The surface covered by this binder was made mostly of loops, with a stretch of helix at one end, and it mixed exposed aromatic and aliphatic side chains with charged ones. It belonged to a putative metallo-hydrolase from Candidatus Hydrogenedentes, and the binder was a 77-residue minibinder. Every structure and binding outcome described here was computed rather than measured.

Target sequence: MEITVFPVTPFYTNCYVVKEGDEAIVIDPGEATPELKKYLSGCSVTMILNTHCHCDHSGGNAEIVALTGAPLVCHEADLPLLNTLSEQGSMFGVYFPPSPAPDRFINHGDTITVGGTVFQVRHTPGHSPGHVVLITDGIALVGDVLFSGSVGRTDLPGGSMRQLLKSIREQLLDLPDDTVVYSGHGPETTIGKERRSNPFLVN

Starting binder sequence: MDERLEILENALYELVEELFDNKPGGITSDDKKKLRKEFRRLIKEYVPDPREASEVLNELIAYLNYRIYLREERRRQ

The predicted pose of the binder on its target:
Amino acid sequence: MEITVFPVTPFYTNCYVVKEGDEAIVIDPGEATPELKKYLSGCSVTMILNTHCHCDHSGGNAEIVALTGAPLVCHEADLPLLNTLSEQGSMFGVYFPPSPAPDRFINHGDTITVGGTVFQVRHTPGHSPGHVVLITDGIALVGDVLFSGSVGRTDLPGGSMRQLLKSIREQLLDLPDDTVVYSGHGPETTIGKERRSNPFLVN
Amino acid sequence: MDERLEILENALYELVEELFDNKPGGITSDDKKKLRKEFRRLIKEYVPDPREASEVLNELIAYLNYRIYLREERRRQ
Repeated sequence: MEITVFPVTPFYTNCYVVKEGDEAIVIDPGEATPELKKYLSGCSVTMILNTHCHCDHSGGNAEIVALTGAPLVCHEADLPLLNTLSEQGSMFGVYFPPSPAPDRFINHGDTITVGGTVFQVRHTPGHSPGHVVLITDGIALVGDVLFSGSVGRTDLPGGSMRQLLKSIREQLLDLPDDTVVYSGHGPETTIGKERRSNPFLVN
Repeated sequence: MDERLEILENALYELVEELFDNKPGGITSDDKKKLRKEFRRLIKEYVPDPREASEVLNELIAYLNYRIYLREERRRQ
């Protein structure tokens, strides 16, 4: 199994492609950059997943759906956000085209398979109402819930610091220390490092 | 370690704490706007790389959200 990161958008969003063999899923294609499209042309893309539906994570959905034919999925609670990408972008002077509707919703406790690898889906509201993370052995793709030394902002519509901290404690901090955390922005970290030293989590 | 970045971050965290010290009755939406504007001004002056500037801004906004949450939790108790 292979995880490749593509920086996308003026917000420096981490778009992840999880690949095993020819089979791949695309996570948070905030923009369909030439590099991302070239890489995906060599893959059988079986799913496009949004961890949450802020514009910098979803803004490439239309173009990547058109390129790959893959089903688009997200959590239902973020559908109002998915339907406002252009409005979100305009607040920052950046255009994001509308997303197609998701082909289905994903929920807490669902599983997603890439080749022989199985990810568990966990609902982690707080940064957005419909935020989800993907967990497999030794790896967590966490979108904008947890960062190296920080957590997601909660001042955008539907955000709640109380919910976010509850989500992190209940869904992420019980993972093994050496679990690698792939965030929606910034560098990777580990659950152990963040449990010990993240200023939002220690006290 | 970049000493200028460390000095900037300390100054920005101090601005947050000063806001809370000077507003025991509560933080208004106007207070939050003024603080975010000051964050952007200072970060622009000291952090030339736009990616680093974006990351610092978001970290400080998250810290502001956290400080508001802590104050609200004290009032519930």

The binder's third helix supplied nearly all of the starting interface. At its beginning, P50 and R51 lay against target Y12. In the middle, N58 and I61 met target R153, N65 hydrogen-bonded to target T154, and A62, Y63 and Y66 gathered around target F200. Farther along, Y69 rested on the target helix, with E73 and R76 near target R162. From the binder's second helix, R36 formed a salt bridge with target D155. This design was the first incumbent, the running best on which each trial was built and against which it was judged.

Trial 1 changed R to E at position 51 and R to K at position 67. The predicted effect was strongly negative, and the binder could no longer be placed reliably. Binder R51 had touched target Y12, whereas R67 had no consistent partner, so the charge reversal was the likelier cause, although it was not tested alone.

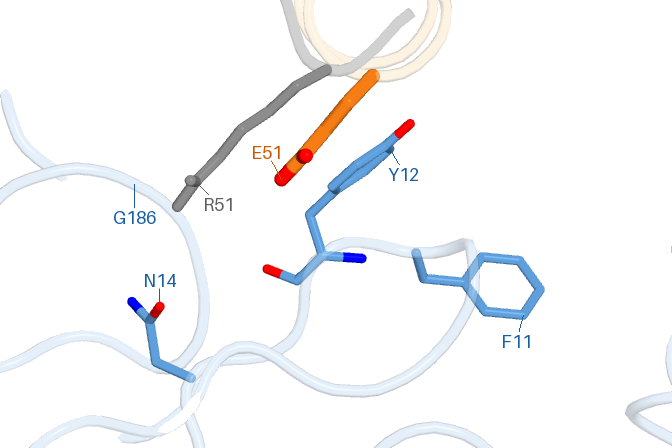
R to E at position 51, overlaid on the incumbent's pose near target F11 and Y12, with the old side chain gray, the new one orange and target residues blue. Only one of the repeated predictions is pictured each time, with dashes for its possible hydrogen bonds; some don't hold up in repeat predictions, and the text doesn't count them.

Trial 2 combined Y to M at position 66 with E to H at position 73, and came out far behind in the prediction. No dependable complex emerged. Binder Y66 had contacted target L165 and F200 and hydrogen-bonded to N203, while binder E73 had paired with target R162. Losing either the ring or the charge could have mattered.

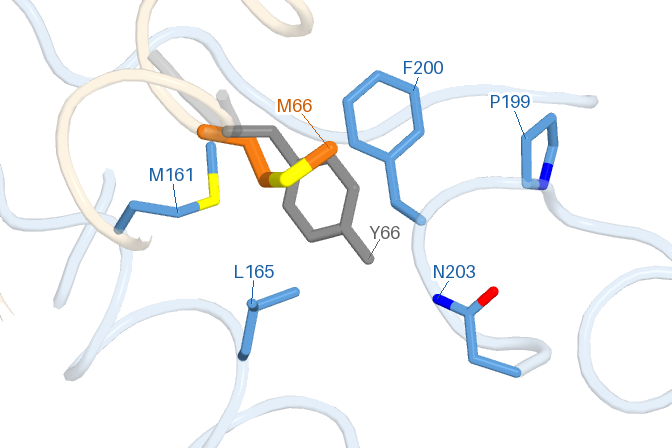
Y to M at position 66, overlaid on the incumbent's pose near target L165, F200 and N203.

In trial 3, N to V at position 65, Y to D at position 69 and R to W at position 76 were together predicted to be highly deleterious, leaving the binding geometry uncertain. Valine could not reproduce the side-chain hydrogen bonds to target T154, and aspartate offered little nonpolar surface to target M161 and L165. These costs presumably outweighed any relief from removing a positive charge beside target R162.

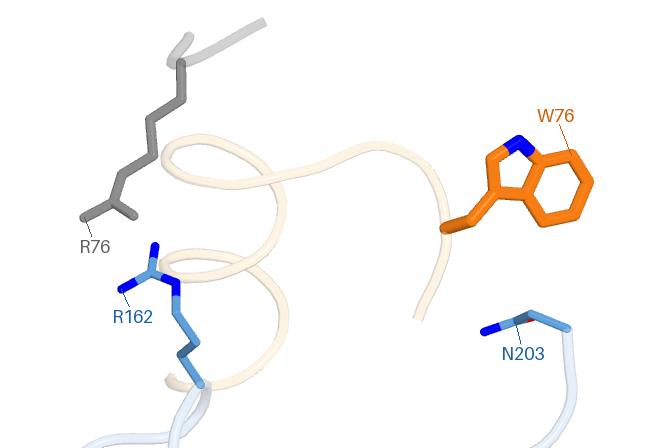
R to W at position 76, overlaid on the incumbent's pose near target R162 and N203.

Trial 4 changed R to K at position 51 and E to F at position 55. The variant was predicted to bind more tightly and became the incumbent. Lysine kept the contact with target Y12. Where glutamate had only grazed target G186, phenylalanine lay against both H185 and G186, plausibly because a flat ring can approach the backbone closely at a glycine. Binder S54 also reached target Y12, while binder N65 lost its hydrogen bond to the side chain of target T154.

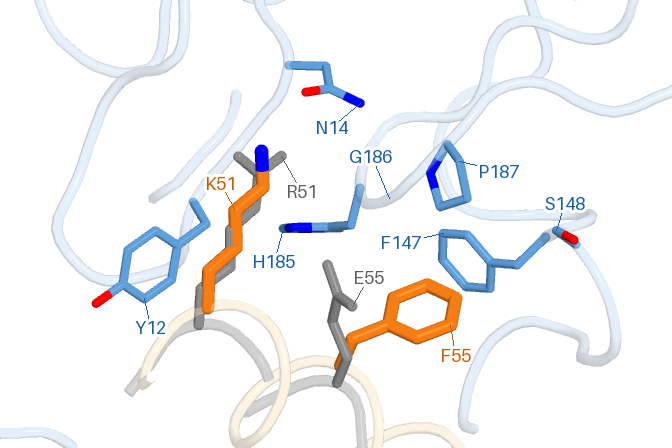
E to F at position 55 and R to K at position 51, with target Y12, H185 and G186.

Trial 5, N to E at position 58 with Y to M at position 69, was predicted to be neutral and was not retained. Glutamate replaced a hydrogen bond to target R153 with a salt bridge, and methionine covered target M161, R162 and L165 as tyrosine had. The binder's first helix gained contacts, but losses elsewhere, including the salt bridge to target D155, may have offset them.

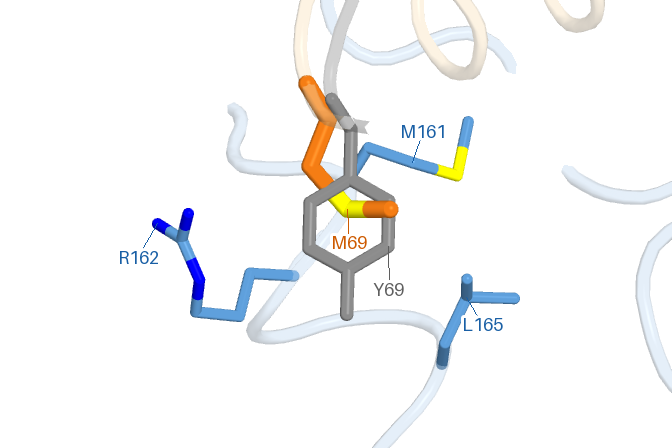
Y to M at position 69, with target M161, R162 and L165.

Trial 6 introduced F to A at position 55, Y to F at position 63 and E to P at position 73. The set was predicted to diminish binding sharply and gave no trustworthy placement. Alanine removed the ring covering target H185 and G186, while proline removed the charge paired with target R162 and may have distorted the binder helix. The milder mutation beside target F200 could not be judged separately.

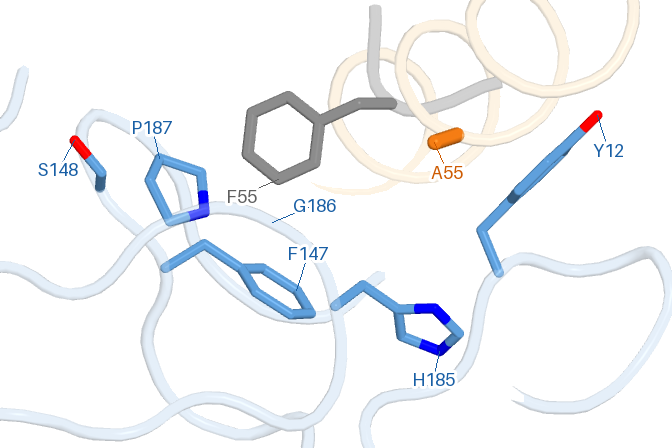
F to A at position 55, overlaid on the incumbent's pose near target F147, H185 and G186.

With F to V at position 55 and Y to T at position 66, the trial 7 variant was predicted to bind much more weakly. Its orientation was unresolved. Both new residues were short and beta-branched, a shape that helices tend to disfavor, and they probably could not reach across target H185 and G186 or target M161, L165 and F200 as the rings had.

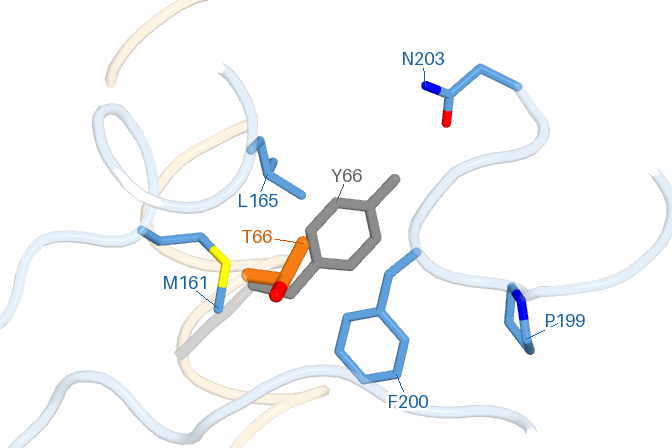
Y to T at position 66, overlaid on the incumbent's pose near target M161, L165 and F200.

Trial 8 changed E to K at position 59 and Y to L at position 66. The predicted effect was positive, and both mutations were carried forward. Lysine settled against target S150 and F200, which glutamate had scarcely reached. Leucine kept contact with target M161 and F200 but gave up L165 and the hydrogen bond to N203, so that bond was apparently dispensable in this setting. The gain came despite binder R36 approaching the similarly charged target R153, and it could not be assigned to either mutation alone.

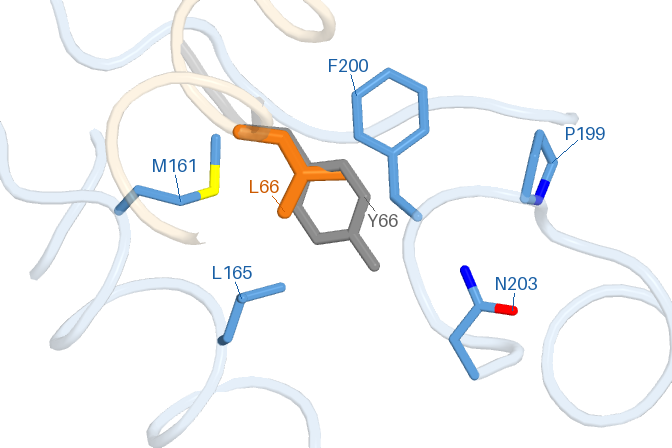
Y to L at position 66, with target M161, L165, F200 and N203.

Trial 9 brought together K to L at position 51, F to L at position 55 and N to K at position 65. It came out far behind in the prediction, without a reliable bound arrangement. Binder K51 had touched target Y12, and binder F55 now spanned target F147, H185 and G186. Leucine may have matched these surfaces poorly, and lysine was perhaps too long to keep the hydrogen bond to the backbone of target T154.

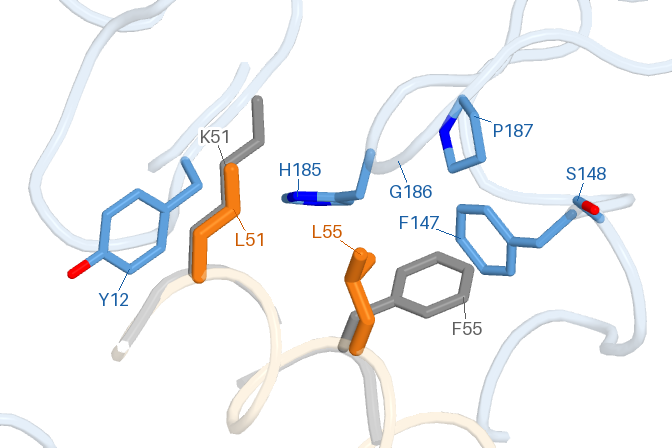
F to L at position 55 and K to L at position 51, overlaid on the incumbent's pose near target Y12, F147 and H185.

In trial 10, I to D at position 61 and A to L at position 62 had a strongly negative predicted effect, and the modelled complex became uncertain. Binder I61 had lain along target R153, and binder A62 had nestled among target V151, R153 and F200. Leucine may have overfilled that space, while aspartate, though opposite in charge to arginine, sacrificed nonpolar surface.

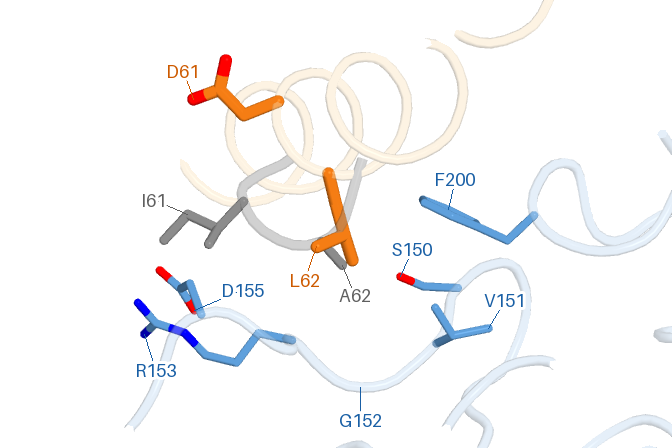
A to L at position 62 and I to D at position 61, with target V151, R153 and F200.

Trial 11 changed K to P at position 51, F to M at position 55 and Y to V at position 63, a combination predicted to be deleterious. Proline and valine still met target Y12 and F200, respectively, but methionine traded target F147 and H185 for P187. Binder K59 and A62 also lost contacts, suggesting a looser fit through the middle of the helix.

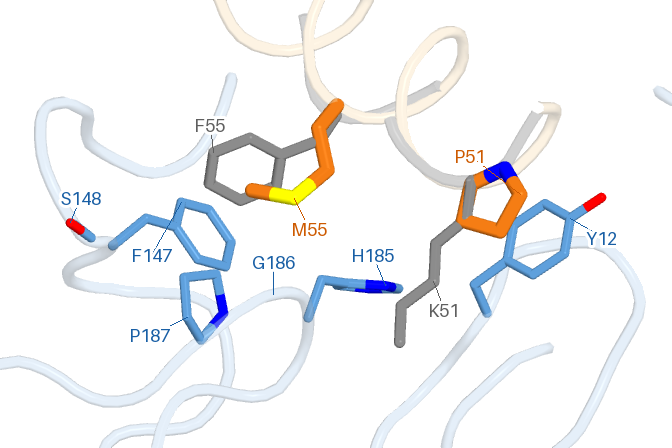
F to M at position 55 and K to P at position 51, with target Y12, H185, G186 and P187.

Trial 12 paired S to A at position 54 with F to Y at position 55. It came out about level in the prediction, so the incumbent stayed. Alanine still touched target Y12. Tyrosine preserved the phenylalanine contacts, reached target P187 and hydrogen-bonded to the backbone of target S148. That bond may merely have repaid the cost of taking a hydroxyl out of water.

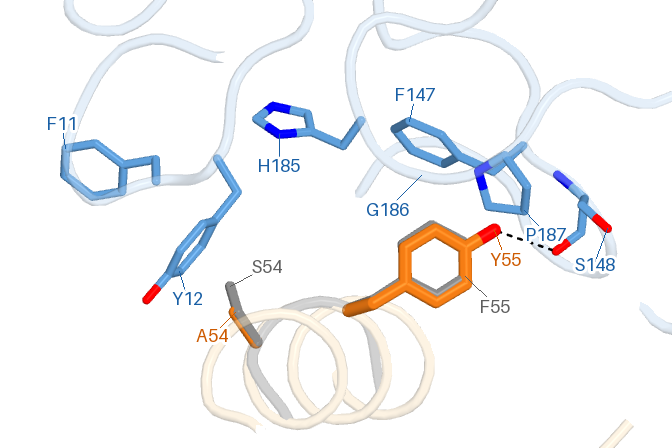
F to Y at position 55 and S to A at position 54, with target Y12, F147, S148 and H185.

For trial 13, N to W at position 58 and N to Y at position 65, the variant was predicted to bind more weakly. Tryptophan found target F11 and H185, and tyrosine found target D155, but the hydrogen bonds to target R153 and T154 disappeared. Binder S54, K59 and A62 lost contacts too, as though the bulky rings had disturbed the seating of the helix.

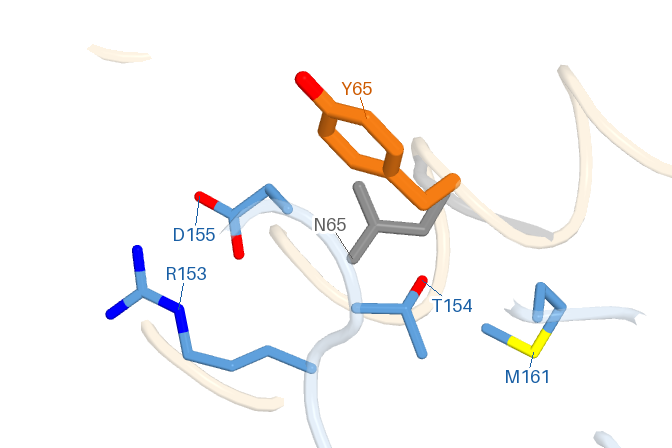
N to Y at position 65, with target R153, T154 and D155.

Trial 14 changed Y to L at position 13, R to P at position 36 and Y to E at position 69. The predicted effect was negative. The binder's first helix lost a glancing contact with target P199 and F200. Proline in the second removed the salt bridge to target D155, along with the repulsion from R153. Glutamate stayed against target M161 and R162 but left L165, consistent with an acid suiting this partly nonpolar patch poorly.

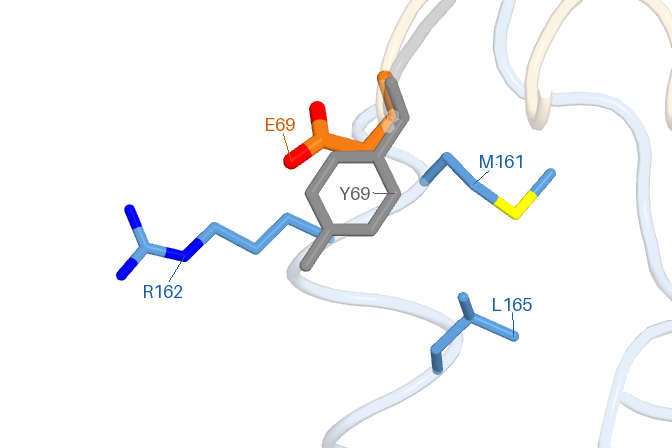
Y to E at position 69, with target M161, R162 and L165.

Trial 15 introduced P to K at position 50, S to V at position 54 and L to M at position 60. These mutations were predicted to boost binding, and all entered the incumbent. Lysine rested on target Y12, which proline had only brushed, and valine met the same ring in place of serine. Fuller nonpolar coverage of that ring was a plausible explanation. Binder position 60 had no persistent target contact before or after, though an effect within the binder remained possible.

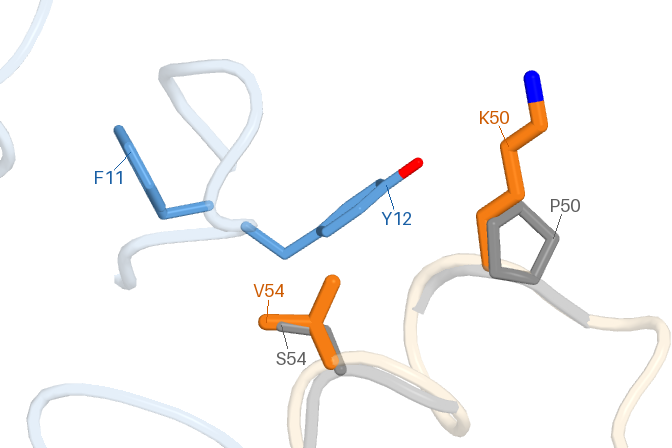
S to V at position 54 and P to K at position 50, with target F11 and Y12.

In trial 16, K to H at position 51 and K to N at position 59 were predicted to diminish binding. Histidine remained against target Y12. Asparagine gained a hydrogen bond to target S150 but no longer reached F200, and binder A62 parted from target V151. The long hydrocarbon stem of lysine may have been worth more than the new polar bond.

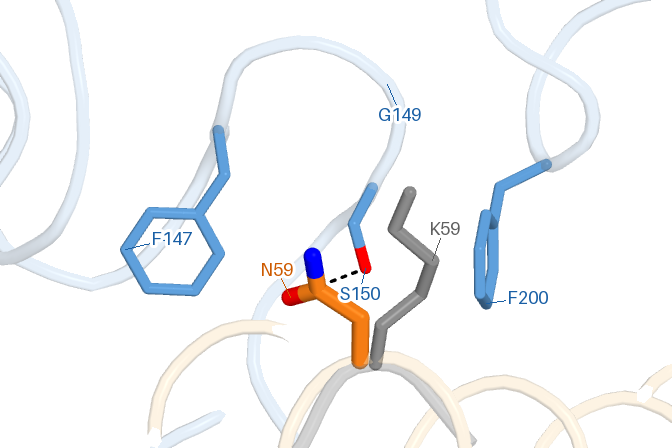
K to N at position 59, with target S150 and F200.

Trial 17 changed L to M at position 15, S to E at position 29 and N to L at position 58. The set was predicted to be neutral and was left aside. Neither of the first two positions steadily engaged the target. At position 58, leucine exchanged the hydrogen bond to target R153 for contact with target H185, amid gains and losses nearby, which suggested that the bond was replaceable.

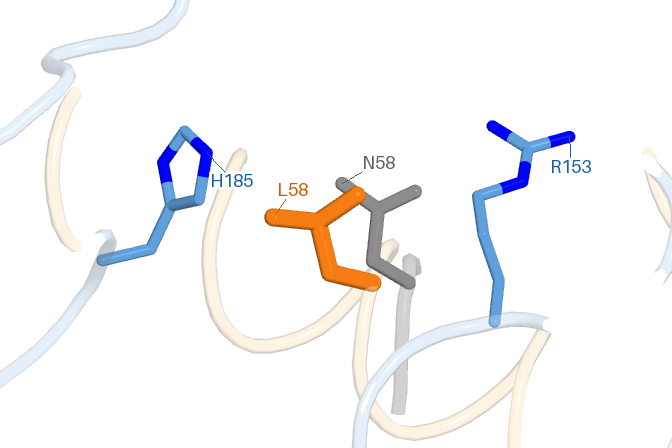
N to L at position 58, with target R153 and H185.

Trial 18 combined K to E at position 50, L to F at position 66 and Y to E at position 69, and was predicted to be severely deleterious. The glutamates kept only marginal contact with target Y12 and M161, respectively, although phenylalanine added target L165. The binder shifted, bringing its Y13 against target G149 and P199 while its N58 and I61 left target R153. A poorer hold at both ends of the helix may have allowed the movement.

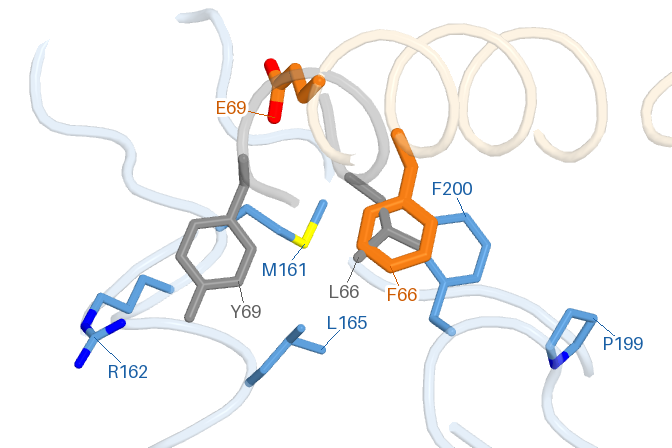
L to F at position 66 and Y to E at position 69, with target M161, R162, L165 and F200.

The best design overall was therefore the incumbent from trial 15, which came out far ahead of the start in the prediction. It carried the mutations of trials 4, 8 and 15, giving the binder K50, K51, V54, F55, K59, M60 and L66.

Final binder sequence: MDERLEILENALYELVEELFDNKPGGITSDDKKKLRKEFRRLIKEYVPDKKEAVFVLNKMIAYLNLRIYLREERRRQ

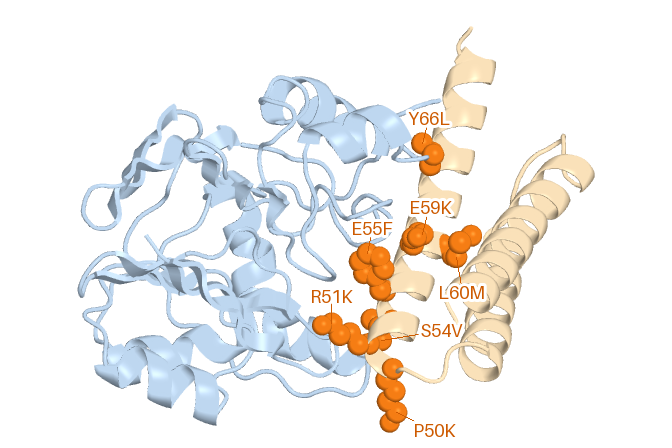
The whole final complex, with the target pale blue, the binder pale orange and side chains that differ from the start as orange spheres.

Because mutations always came in groups, preferences at single positions remained inferences. The predictions favored one binder helix running from target Y12 to target M161, R162 and L165. At its beginning, they favored lysines at positions 50 and 51 and valine at 54 around target Y12, followed by an aromatic F or Y at 55 over target F147, H185 and G186. In the middle, they favored a long K59, a small A62, Y63 and a nonpolar L66 around target F200, with binder I61 against target R153 and binder N65 bonded to the backbone of target T154. Binder position 58 accepted N, E or L. At the far end, Y or M at position 69 covered the target helix, and binder E73 paired with target R162.

The predictions disfavored designs with acids at binder positions 50, 51, 61 or 69, no ring at 55, much greater bulk at 58, 62 or 65, or proline in place of the salt-bridging residues at 36 and 73. On this surface, they generally favored close, largely nonpolar packing along the whole helix over the addition of a single hydrogen bond or salt bridge.